# Fitting a helical minibinder to a fungal SAM domain-containing protein

A tyrosine in a loop is the landmark of this site on the target, a SAM domain-containing protein from Pleosporales. One helix of our 81-residue minibinder lies across it, and another runs past a neighbouring target helix.

Target sequence: MSFRALPQSADRKTLFAKLGLNDQVHRLMLEEAARSRDRLSIDPQNLTPHAKSNARVAQPYKWDQLSEMAKYSAQKDLAKYASEYTKPYYEQGWWTNGDNEENWVARWYLWHSFRYRDNRDNRGQVCE

Starting binder: NDDEERQKILNLLQFELLKLLLKEETDEEMNAAYDAFIKANSKYISSESAKAEFKQFFEMILRYKRRERERERAASGGGSQ

Co-folded model of the target and the binder:
């Protein structure tokens, strides 16, 4: 039997089937996650110790430069402060990993928000 | 194509149902609203797979509303034995 939590790399079709999502809610969740990503990626306290010591690290920070503690805190906040229309879907994502409560739905949207931004920026296009 | 247009309509209907169900306060009101919604939209929610998807969606929202009501009781100090 598979784990109930989906990995952050799960594709959109699998996510939609598991949560019963529709396009309208999905777009709202992407918008919420992008705002969380922006807040997460500008605070140097969210960096790993290795990234803090690296003079080349600059805002906006990348997913791999951020500590797991910062990522867990951000995913909890994303789920906790979700809008009325998205909150029912984030509520499906809670699970306990050892001593930590985690939200795999919020983590999926947060990680994909970084991936979308970083792939766009790597193409060399000027962003607004 | 017709399949893409039908899926778009089903997605919009699911979002309308979400908004409708979130306003109801009791399981009985939610069940009645759901039954009326399915009946009113039977032209689009007609296949067994579409009916099953909407039923699964309804049950998810019902569980969510039950948890929210329980949280509200706990927060207000009411609902003790």
């Amino acid at each position: 039997m598979s784990f109930r939590a989906l990995p952050q790399s799960a594709d959109r079709k699998t996510l939609f089937a598991k949560l019963g999502l529709n396009d309208q809610v999905h777009r709202l969740m992407l918008e919420e996650a992008a705002r969380s990503r922006d807040r997460l990626s500008i605070d140097p306290q969210n960096l790993t110790p290795h990234a803090k010591s690296n003079a080349r690290v600059a805002q906006p920070y990348k997913w791999d430069q951020l500590s797991e503690m910062a990522k867990y805190s951000a995913q909890k906040d994303l789920a906790k402060y979700a809008s009325e229309y998205t909150k029912p879907y984030y509520e499906q994502g809670w699970w306990t990993n050892g001593d930590n409560e985690e939200n795999w739905v919020a983590r999926w949207y947060l990680w994909h928000s970084f991936r979308y931004r970083d792939n766009r920026d790597n193409r060399g296009q000027v962003c607004e | 194509n017709d399949d893409e247009e039908r899926q778009k309509i089903l997605n919009l209907l699911q979002f309308e149902l979400l908004k409708l169900l979130l306003k109801e306060e009791t399981d009985e009101e939610m069940n009645a609203a759901y039954d009326a919604f399915i009946k009113a939209n039977s032209k689009y929610i007609s296949s067994e797979s579409a009916k099953a998807e909407f039923k699964q969606f309804f049950e998810m929202i019902l569980r969510y509303k039950r948890r929210e009501r329980e949280r509200e009781r706990a927060a207000s100090g009411g609902g003790s034995q």

All structures and changes in binding here are computed, not measured. Each design is built from, and compared with, the best so far, the incumbent. Target residues are identified as such; all others are the binder's.

## Design 1

Gln14, hydrogen-bonded to target Asn22, goes to Tyr, and Tyr64, resting on target Pro88 and Glu91, goes to Leu. Predicted binding is much weaker than for the starting incumbent. No reliable pose emerges. Leucine may cover the proline less well than a ring, but either replacement could be responsible.

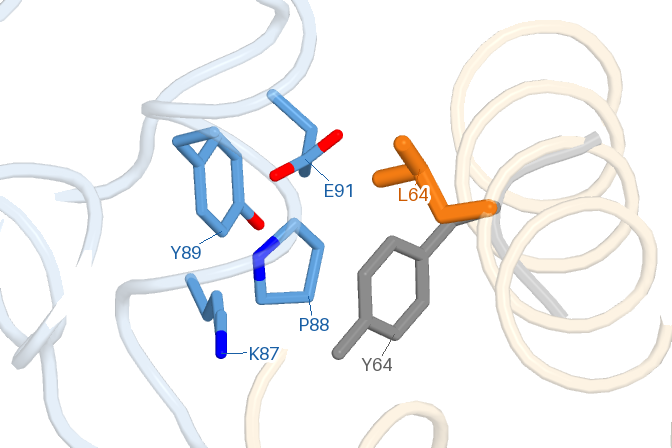
Tyr64 to Leu, overlaid on the earlier pose near target Pro88 and Glu91, with the old side chain gray, the new orange and target residues blue. Each close-up shows one of several predicted models, with close polar atoms joined by dashes; the discussion ignores those that don't recur across predictions.

## Design 2

Consider Asn11 to Arg, Phe15 to Tyr, Leu22 to Ile and Phe57 to Gln. Asn11 hydrogen-bonds to target Asp23, Phe15 and Leu22 share target Tyr85, and Phe57 is peripheral. Predicted affinity is lowered.

Ile22 keeps target Tyr85, but Tyr15 leaves it and reaches target Leu28. The hydrogen bonds from positions 11 and 14 disappear, as does Ile61's contact with target Pro88. Together these losses plausibly explain the drop.

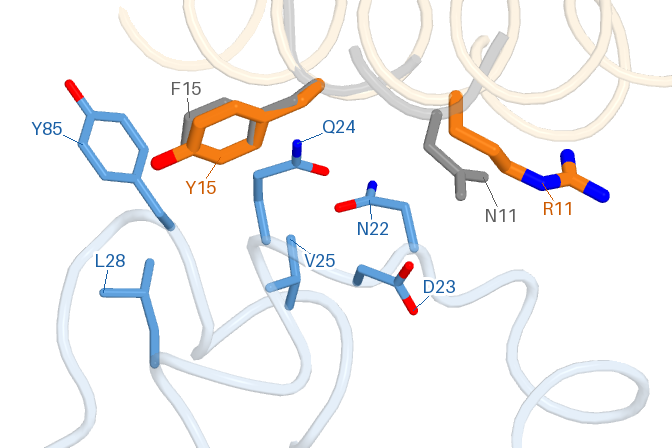
Phe15 to Tyr and Asn11 to Arg, with target Asp23, Gln24, Leu28 and Tyr85.

## Design 3

The replacements are Gln14 to Lys, beside target Asn22; Lys19 to Ile, on target Tyr85; Arg67 to Lys, grazing target Glu91; and Ala75 to Glu, off the interface. The model suggests affinity far below the incumbent's. It cannot place the binder convincingly, so no contacts explain why.

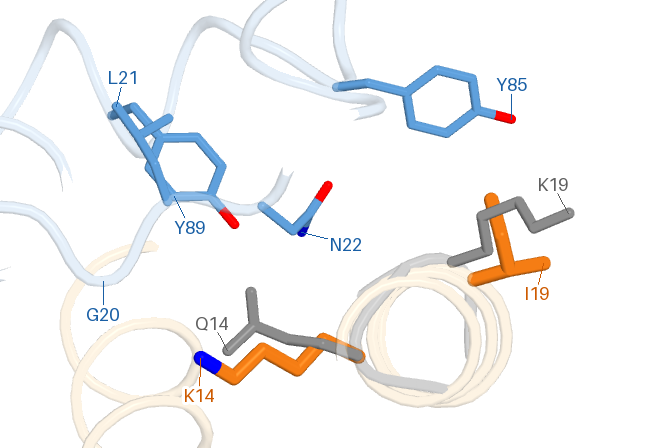
Gln14 to Lys and Lys19 to Ile, overlaid on the earlier pose by target Asn22 and Tyr85.

## Design 4

Asn11, touching target Asn22 and Asp23, goes to Asp, alongside Glu16 to Lys, Lys51 to Ile and Phe57 to Thr, at positions with little or no contact. The target is predicted to find this a tighter partner, and it becomes the incumbent.

Leu18, in helix 1, gains target Tyr89, which may help. Yet Asp11 sits against the like charge of target Asp23, Gln14 loses its hydrogen bond and Ile61 leaves target Pro88. The contacts don't readily account for the gain.

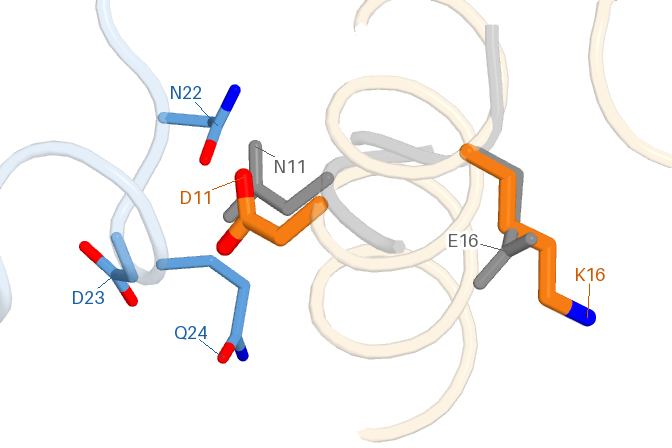
Asn11 to Asp and Glu16 to Lys, with target Asn22, Asp23 and Gln24.

## Design 5

In helix 3, Phe58 goes to Leu and Ile61 to Met; neither holds a steady target contact in the incumbent. This binder outperforms it in the prediction, and both replacements carry forward.

Met61 reaches target Pro88, while Leu58 stays clear of the target. A longer, flexible hydrophobic side chain probably suits the proline's nonpolar ring, though Leu58 could contribute through the binder's fold.

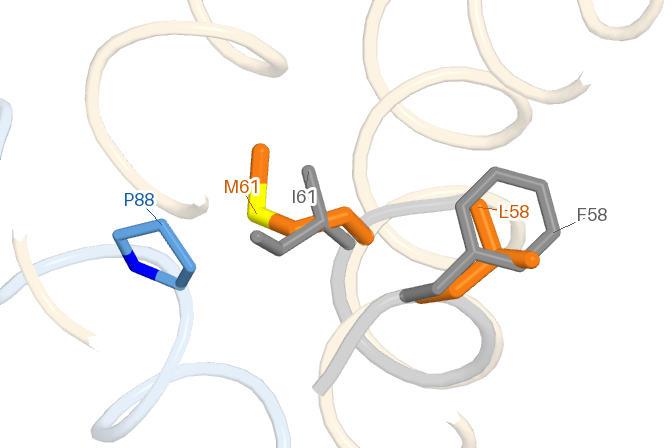
Ile61 to Met and Phe58 to Leu, with target Pro88.

## Design 6

Here we have Leu12 to Ala, Leu18 to Met, Tyr64 to Asp and Arg71 to Phe. The leucines touch target Gln24 and the target's Tyr85–Tyr89 pair, respectively; Tyr64 covers target Lys87, Pro88 and Glu91; Arg71 forms a salt bridge with that glutamate. The predicted effect on binding is strongly negative.

The pose becomes uncertain. Removing a salt bridge while putting an acid near target Glu91 is a likely cause.

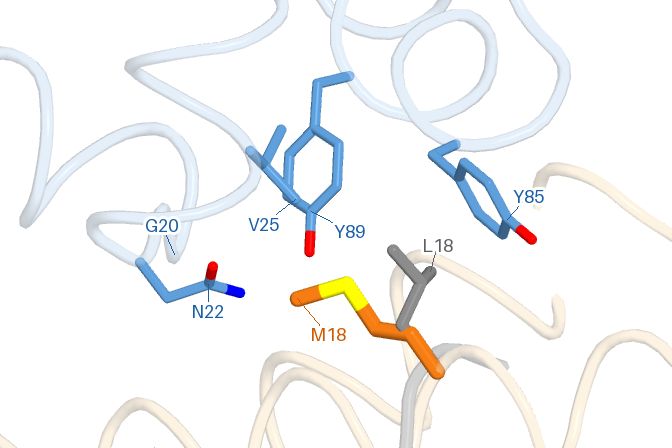
Leu18 to Met, overlaid on the earlier pose near target Tyr85 and Tyr89.

## Design 7

Asp11 goes to Tyr beside target Asp23, Phe15 to Tyr and Leu22 to Gly over target Tyr85, and Arg67 to Tyr where it now pairs with target Glu91. Against the incumbent, computed binding is far weaker, with no dependable pose. Glycine removes a packing side chain and tends to destabilize helices, while Tyr67 cannot form the salt bridge; both may matter.

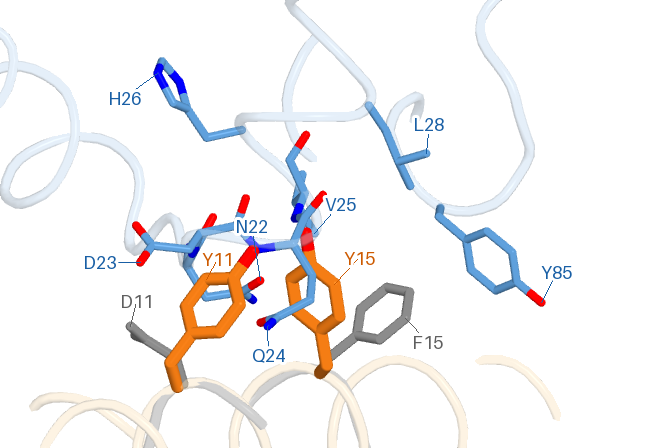
Phe15 to Tyr and Asp11 to Tyr, overlaid on the earlier pose by target Asp23, Val25 and Tyr85.

## Design 8

Take Gln14 to Lys and Lys19 to Ile, touching target Asn22 and Tyr85 respectively, with Met30 to Gln and Ala32 to Lys in helix 2, away from the target. Predicted affinity is raised, making this the incumbent.

Lys14 hydrogen-bonds to the backbone of target Leu21, and Asp11 gains a bond to the backbone of target Asp23. Ile19 offers target Tyr85 a fully nonpolar neighbour. These probably outweigh Phe15's lost contact with target Leu28. The same replacements at 14 and 19 fared badly in design 3, so the surrounding sequence evidently matters.

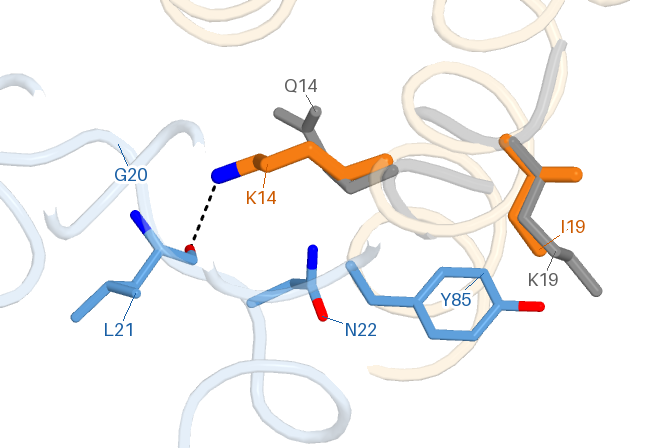
Gln14 to Lys and Lys19 to Ile, with target Leu21, Asn22 and Tyr85.

## Design 9

Asp11 and Lys14, both bonded to target backbone, each go to Asn, with Asp27 to Glu and Lys32 to Ala off the interface. The model puts affinity much lower than before.

Asn11 still hydrogen-bonds to target Asp23, and Leu12 gains target Gln24, but Asn14 only brushes target Asn22. It is probably too short to reach the backbone of target Leu21.

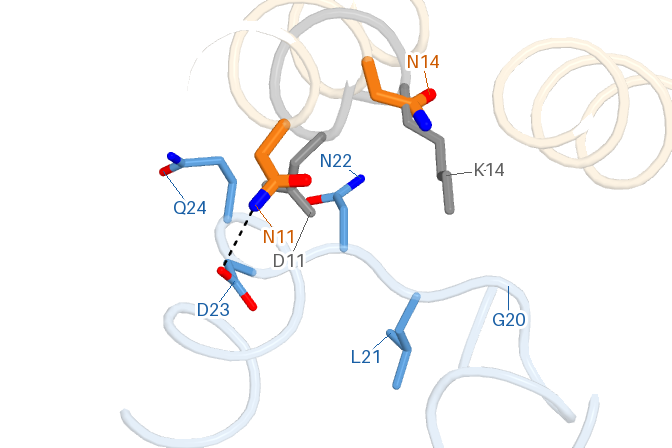
Asp11 to Asn and Lys14 to Asn, with target Leu21, Asn22 and Asp23.

## Design 10

At the same backbone contacts, Asp11 goes to Asn and Lys14 to Gln. With them come Glu25 to Asp, in a loop clear of the target, and Arg67 to Lys, at the fringe of target Glu91. The target should, by prediction, find this a far looser partner. No pose is trustworthy; weakened backbone bonding is one possibility.

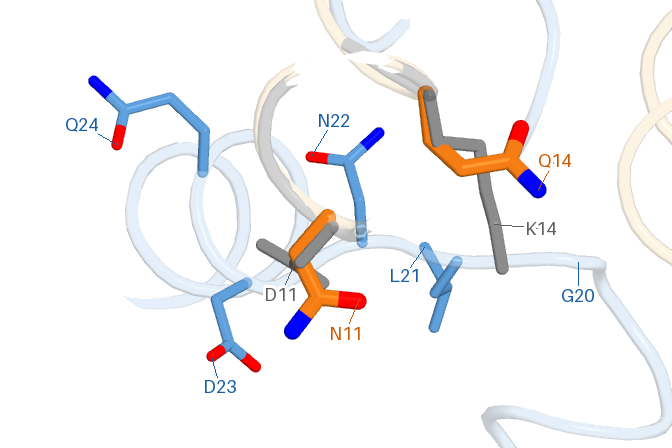
Asp11 to Asn and Lys14 to Gln, overlaid on the earlier pose by target Leu21, Asn22 and Asp23.

## Design 11

Phe15 goes to Gln and Ile19 to Ala, both on target Tyr85, while Arg63 goes to Gln and Arg67 to Lys, skimming target Gln92 and Glu91 respectively. This binder badly underperforms the incumbent in the model, and finds no convincing pose.

Stripping nonpolar surface from the tyrosine seems sufficient explanation. Still, every design with Lys67 has lost its pose, so that conservative replacement is also suspect.

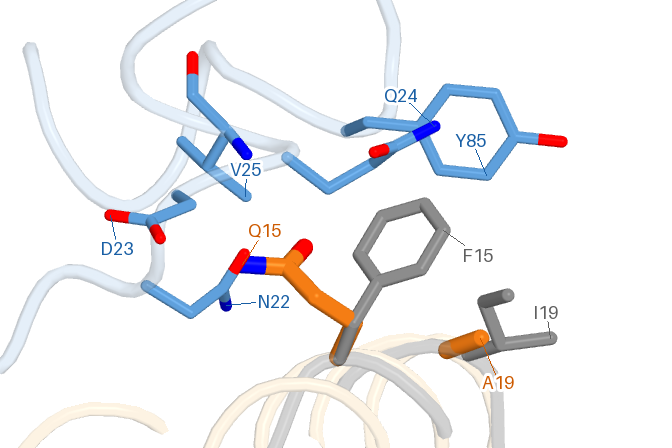
Phe15 to Gln and Ile19 to Ala, overlaid on the earlier pose by target Val25 and Tyr85.

## Design 12

The replacements are Lys14 to Arg, Gln56 to Asn, Arg63 to Leu and Tyr64 to Phe. Lys14 bonds to the backbone of target Leu21, and Gln56 to that of target Ala17 and Lys18; Arg63 grazes target Gln92, and Tyr64 covers target Pro88. The computed effect on binding is sharply negative.

The binder docks differently: Asn56 meets target Trp95, Phe64 meets target Leu19 and Trp104, and Arg14 approaches the like-charged target Arg107. The original pose may depend on precise side-chain length and polar tips.

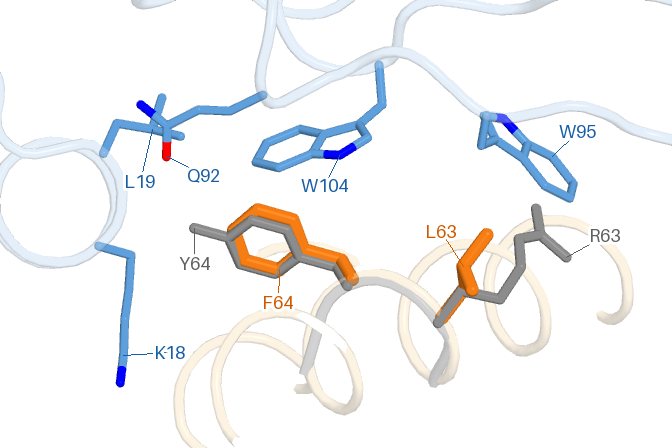
Tyr64 to Phe and Arg63 to Leu, with the old binder overlaid on the new pose near target Leu19, Trp95 and Trp104.

## Design 13

Asp11 to Asn, Lys14 to Gln and Ile19 to Lys restore the starting residues facing target Asp23, Asn22 and Tyr85, respectively; Lys39 to Ala lies off the interface. Predicted binding is weaker than the incumbent's.

All three restored residues keep contact, but Gln14 makes no bond to target Leu21. That fits a role for lysine's long reach and charged tip, without isolating it.

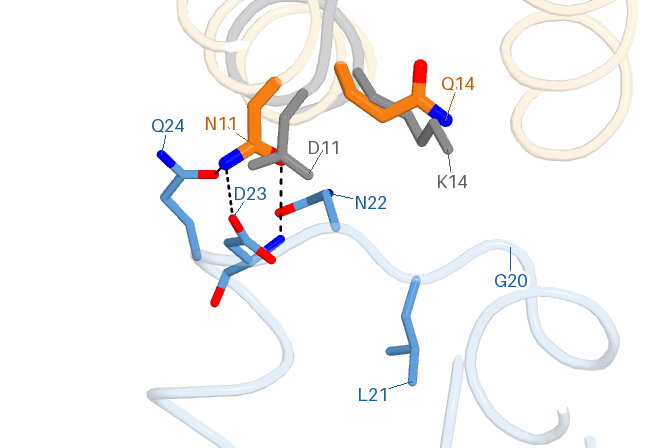
Asp11 to Asn and Lys14 to Gln, with target Leu21, Asn22 and Asp23.

## Design 14

Consider Asp11 to Tyr at target Asp23, Phe15 to Asn at target Val25 and Tyr85, Arg63 to Gln near target Gln92, and Tyr64 to Asn at target Pro88. Modelled affinity is greatly lowered, and the pose is unresolved. Small amides presumably cannot cover the nonpolar surfaces that the two rings did.

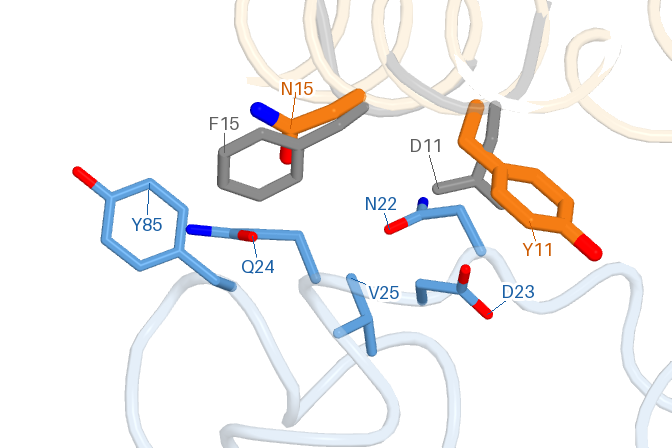
Asp11 to Tyr and Phe15 to Asn, overlaid on the earlier pose by target Asp23, Val25 and Tyr85.

## Design 15

Asp11 goes to His and Gln56 to Ser, both at bonds to target backbone, while Phe15 goes to Pro and Leu18 to Phe, both against target Tyr85. The model leaves affinity far lower than before and offers no credible pose. Proline probably disrupts helix 1, and serine is likely too short to keep Gln56's bonds.

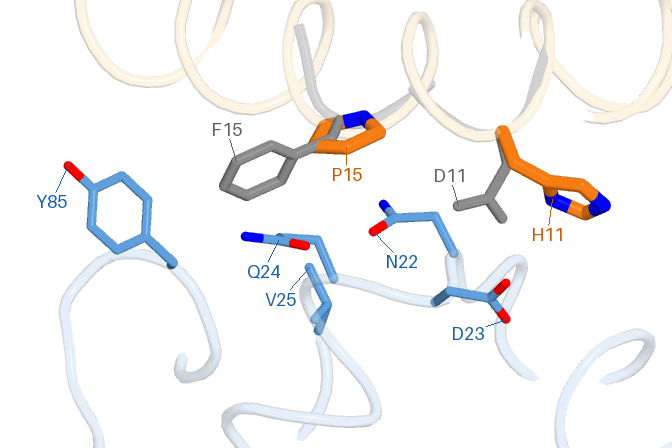
Phe15 to Pro and Asp11 to His, overlaid on the earlier pose by target Asp23, Val25 and Tyr85.

## Design 16

This design combines Lys14 to Leu at target Leu21, Phe15 to Glu and Ile19 to Gln at target Tyr85, and Tyr64 to Trp at target Pro88. It is predicted to be a much looser partner, without a reliable pose. Leucine's side chain cannot hydrogen-bond, and polar residues probably suit the tyrosine's face poorly; tryptophan's own effect is unknown.

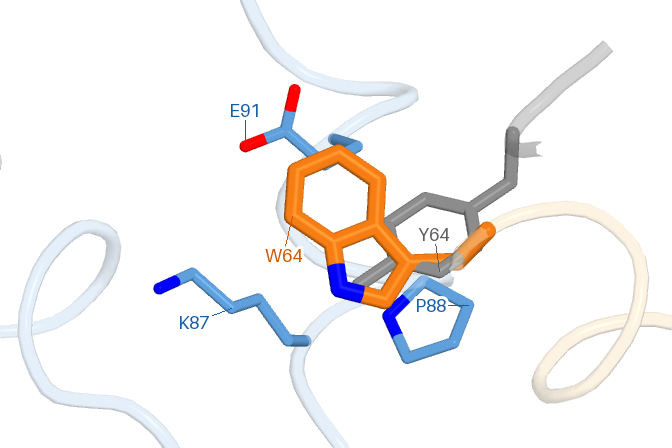
Tyr64 to Trp, with target Lys87, Pro88 and Glu91.

## Design 17

Around target Tyr85, Phe15 goes to Tyr, Ile19 to Thr and Leu22 to Tyr. Met60, spanning target Pro88, Tyr89 and Gln92, goes to Val. In the prediction this binder falls far short of the incumbent and has no settled position. Added hydroxyls and bulk may upset the cluster on the tyrosine, and valine lacks methionine's reach.

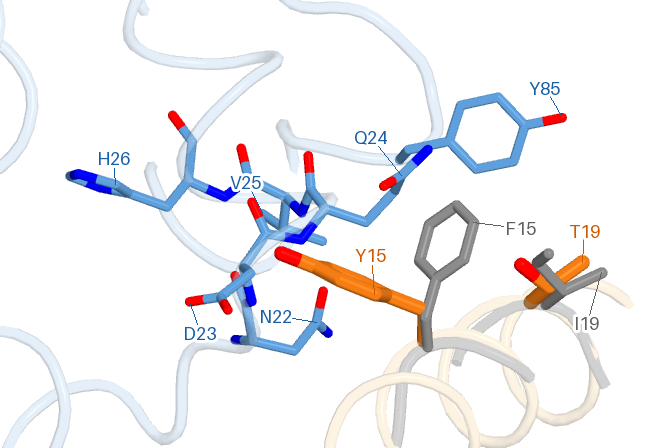
Phe15 to Tyr and Ile19 to Thr, overlaid on the earlier pose by target Val25 and Tyr85.

## Design 18

Lys14, bonded to target Leu21, goes to Tyr, and three neighbours of target Tyr85 change: Phe15 to Tyr, Leu18 to Glu and Leu22 to Met. The predicted effect is strongly negative, again with no dependable pose. Placing a charge against target Tyr85 and Tyr89 is a plausible cost.

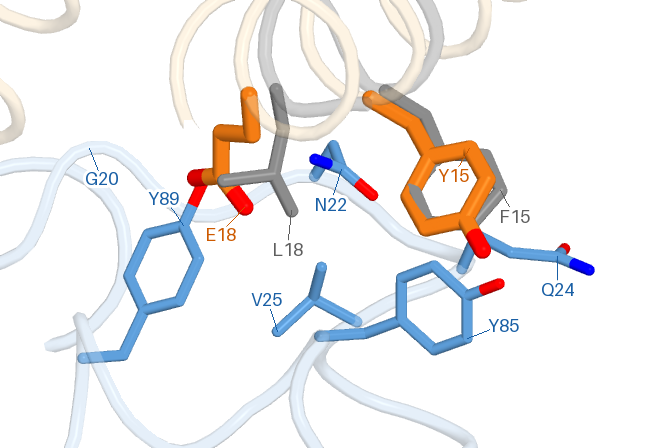
Phe15 to Tyr and Leu18 to Glu, overlaid on the earlier pose by target Val25, Tyr85 and Tyr89.

## What the target wants

The best is design 8, which also carries the replacements from designs 4 and 5. It is predicted to bind far better than the start, with a confidently modelled interface.

Final binder: NDDEERQKILDLLKFKLLILLLKEETDEEQNKAYDAFIKANSKYISSESAIAEFKQTLEMMLRYKRRERERERAASGGGSQ

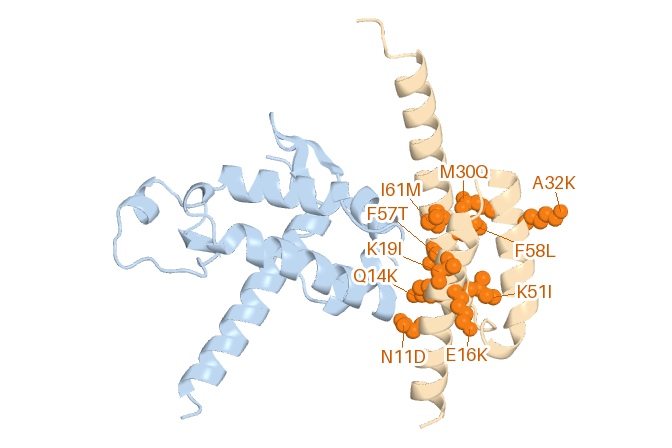
The final complex, with the target pale blue, the binder pale orange and side chains that differ from the start as orange spheres.

The predictions favor a nonpolar face on helix 1, with Phe15, Leu18, Ile19 and Leu22 around target Tyr85. On helix 3 they favor flexible Met60 and Met61 and aromatic Tyr64 over target Pro88, with Arg71 pairing with target Glu91. Polar side chains that reach target backbone complete the interface: Lys14 to Leu21, Gln56 to Ala17 and Lys18, and Asp11 to Asp23, despite the like charge.

They disfavor shortening those polar side chains at 14 and 56, putting charge at 15 or 18, and introducing proline or glycine into helix 1. Every design replacing Phe15 or Tyr64 fares worse, even with another aromatic. Since replacements always come in groups, these preferences are inferences rather than isolated effects.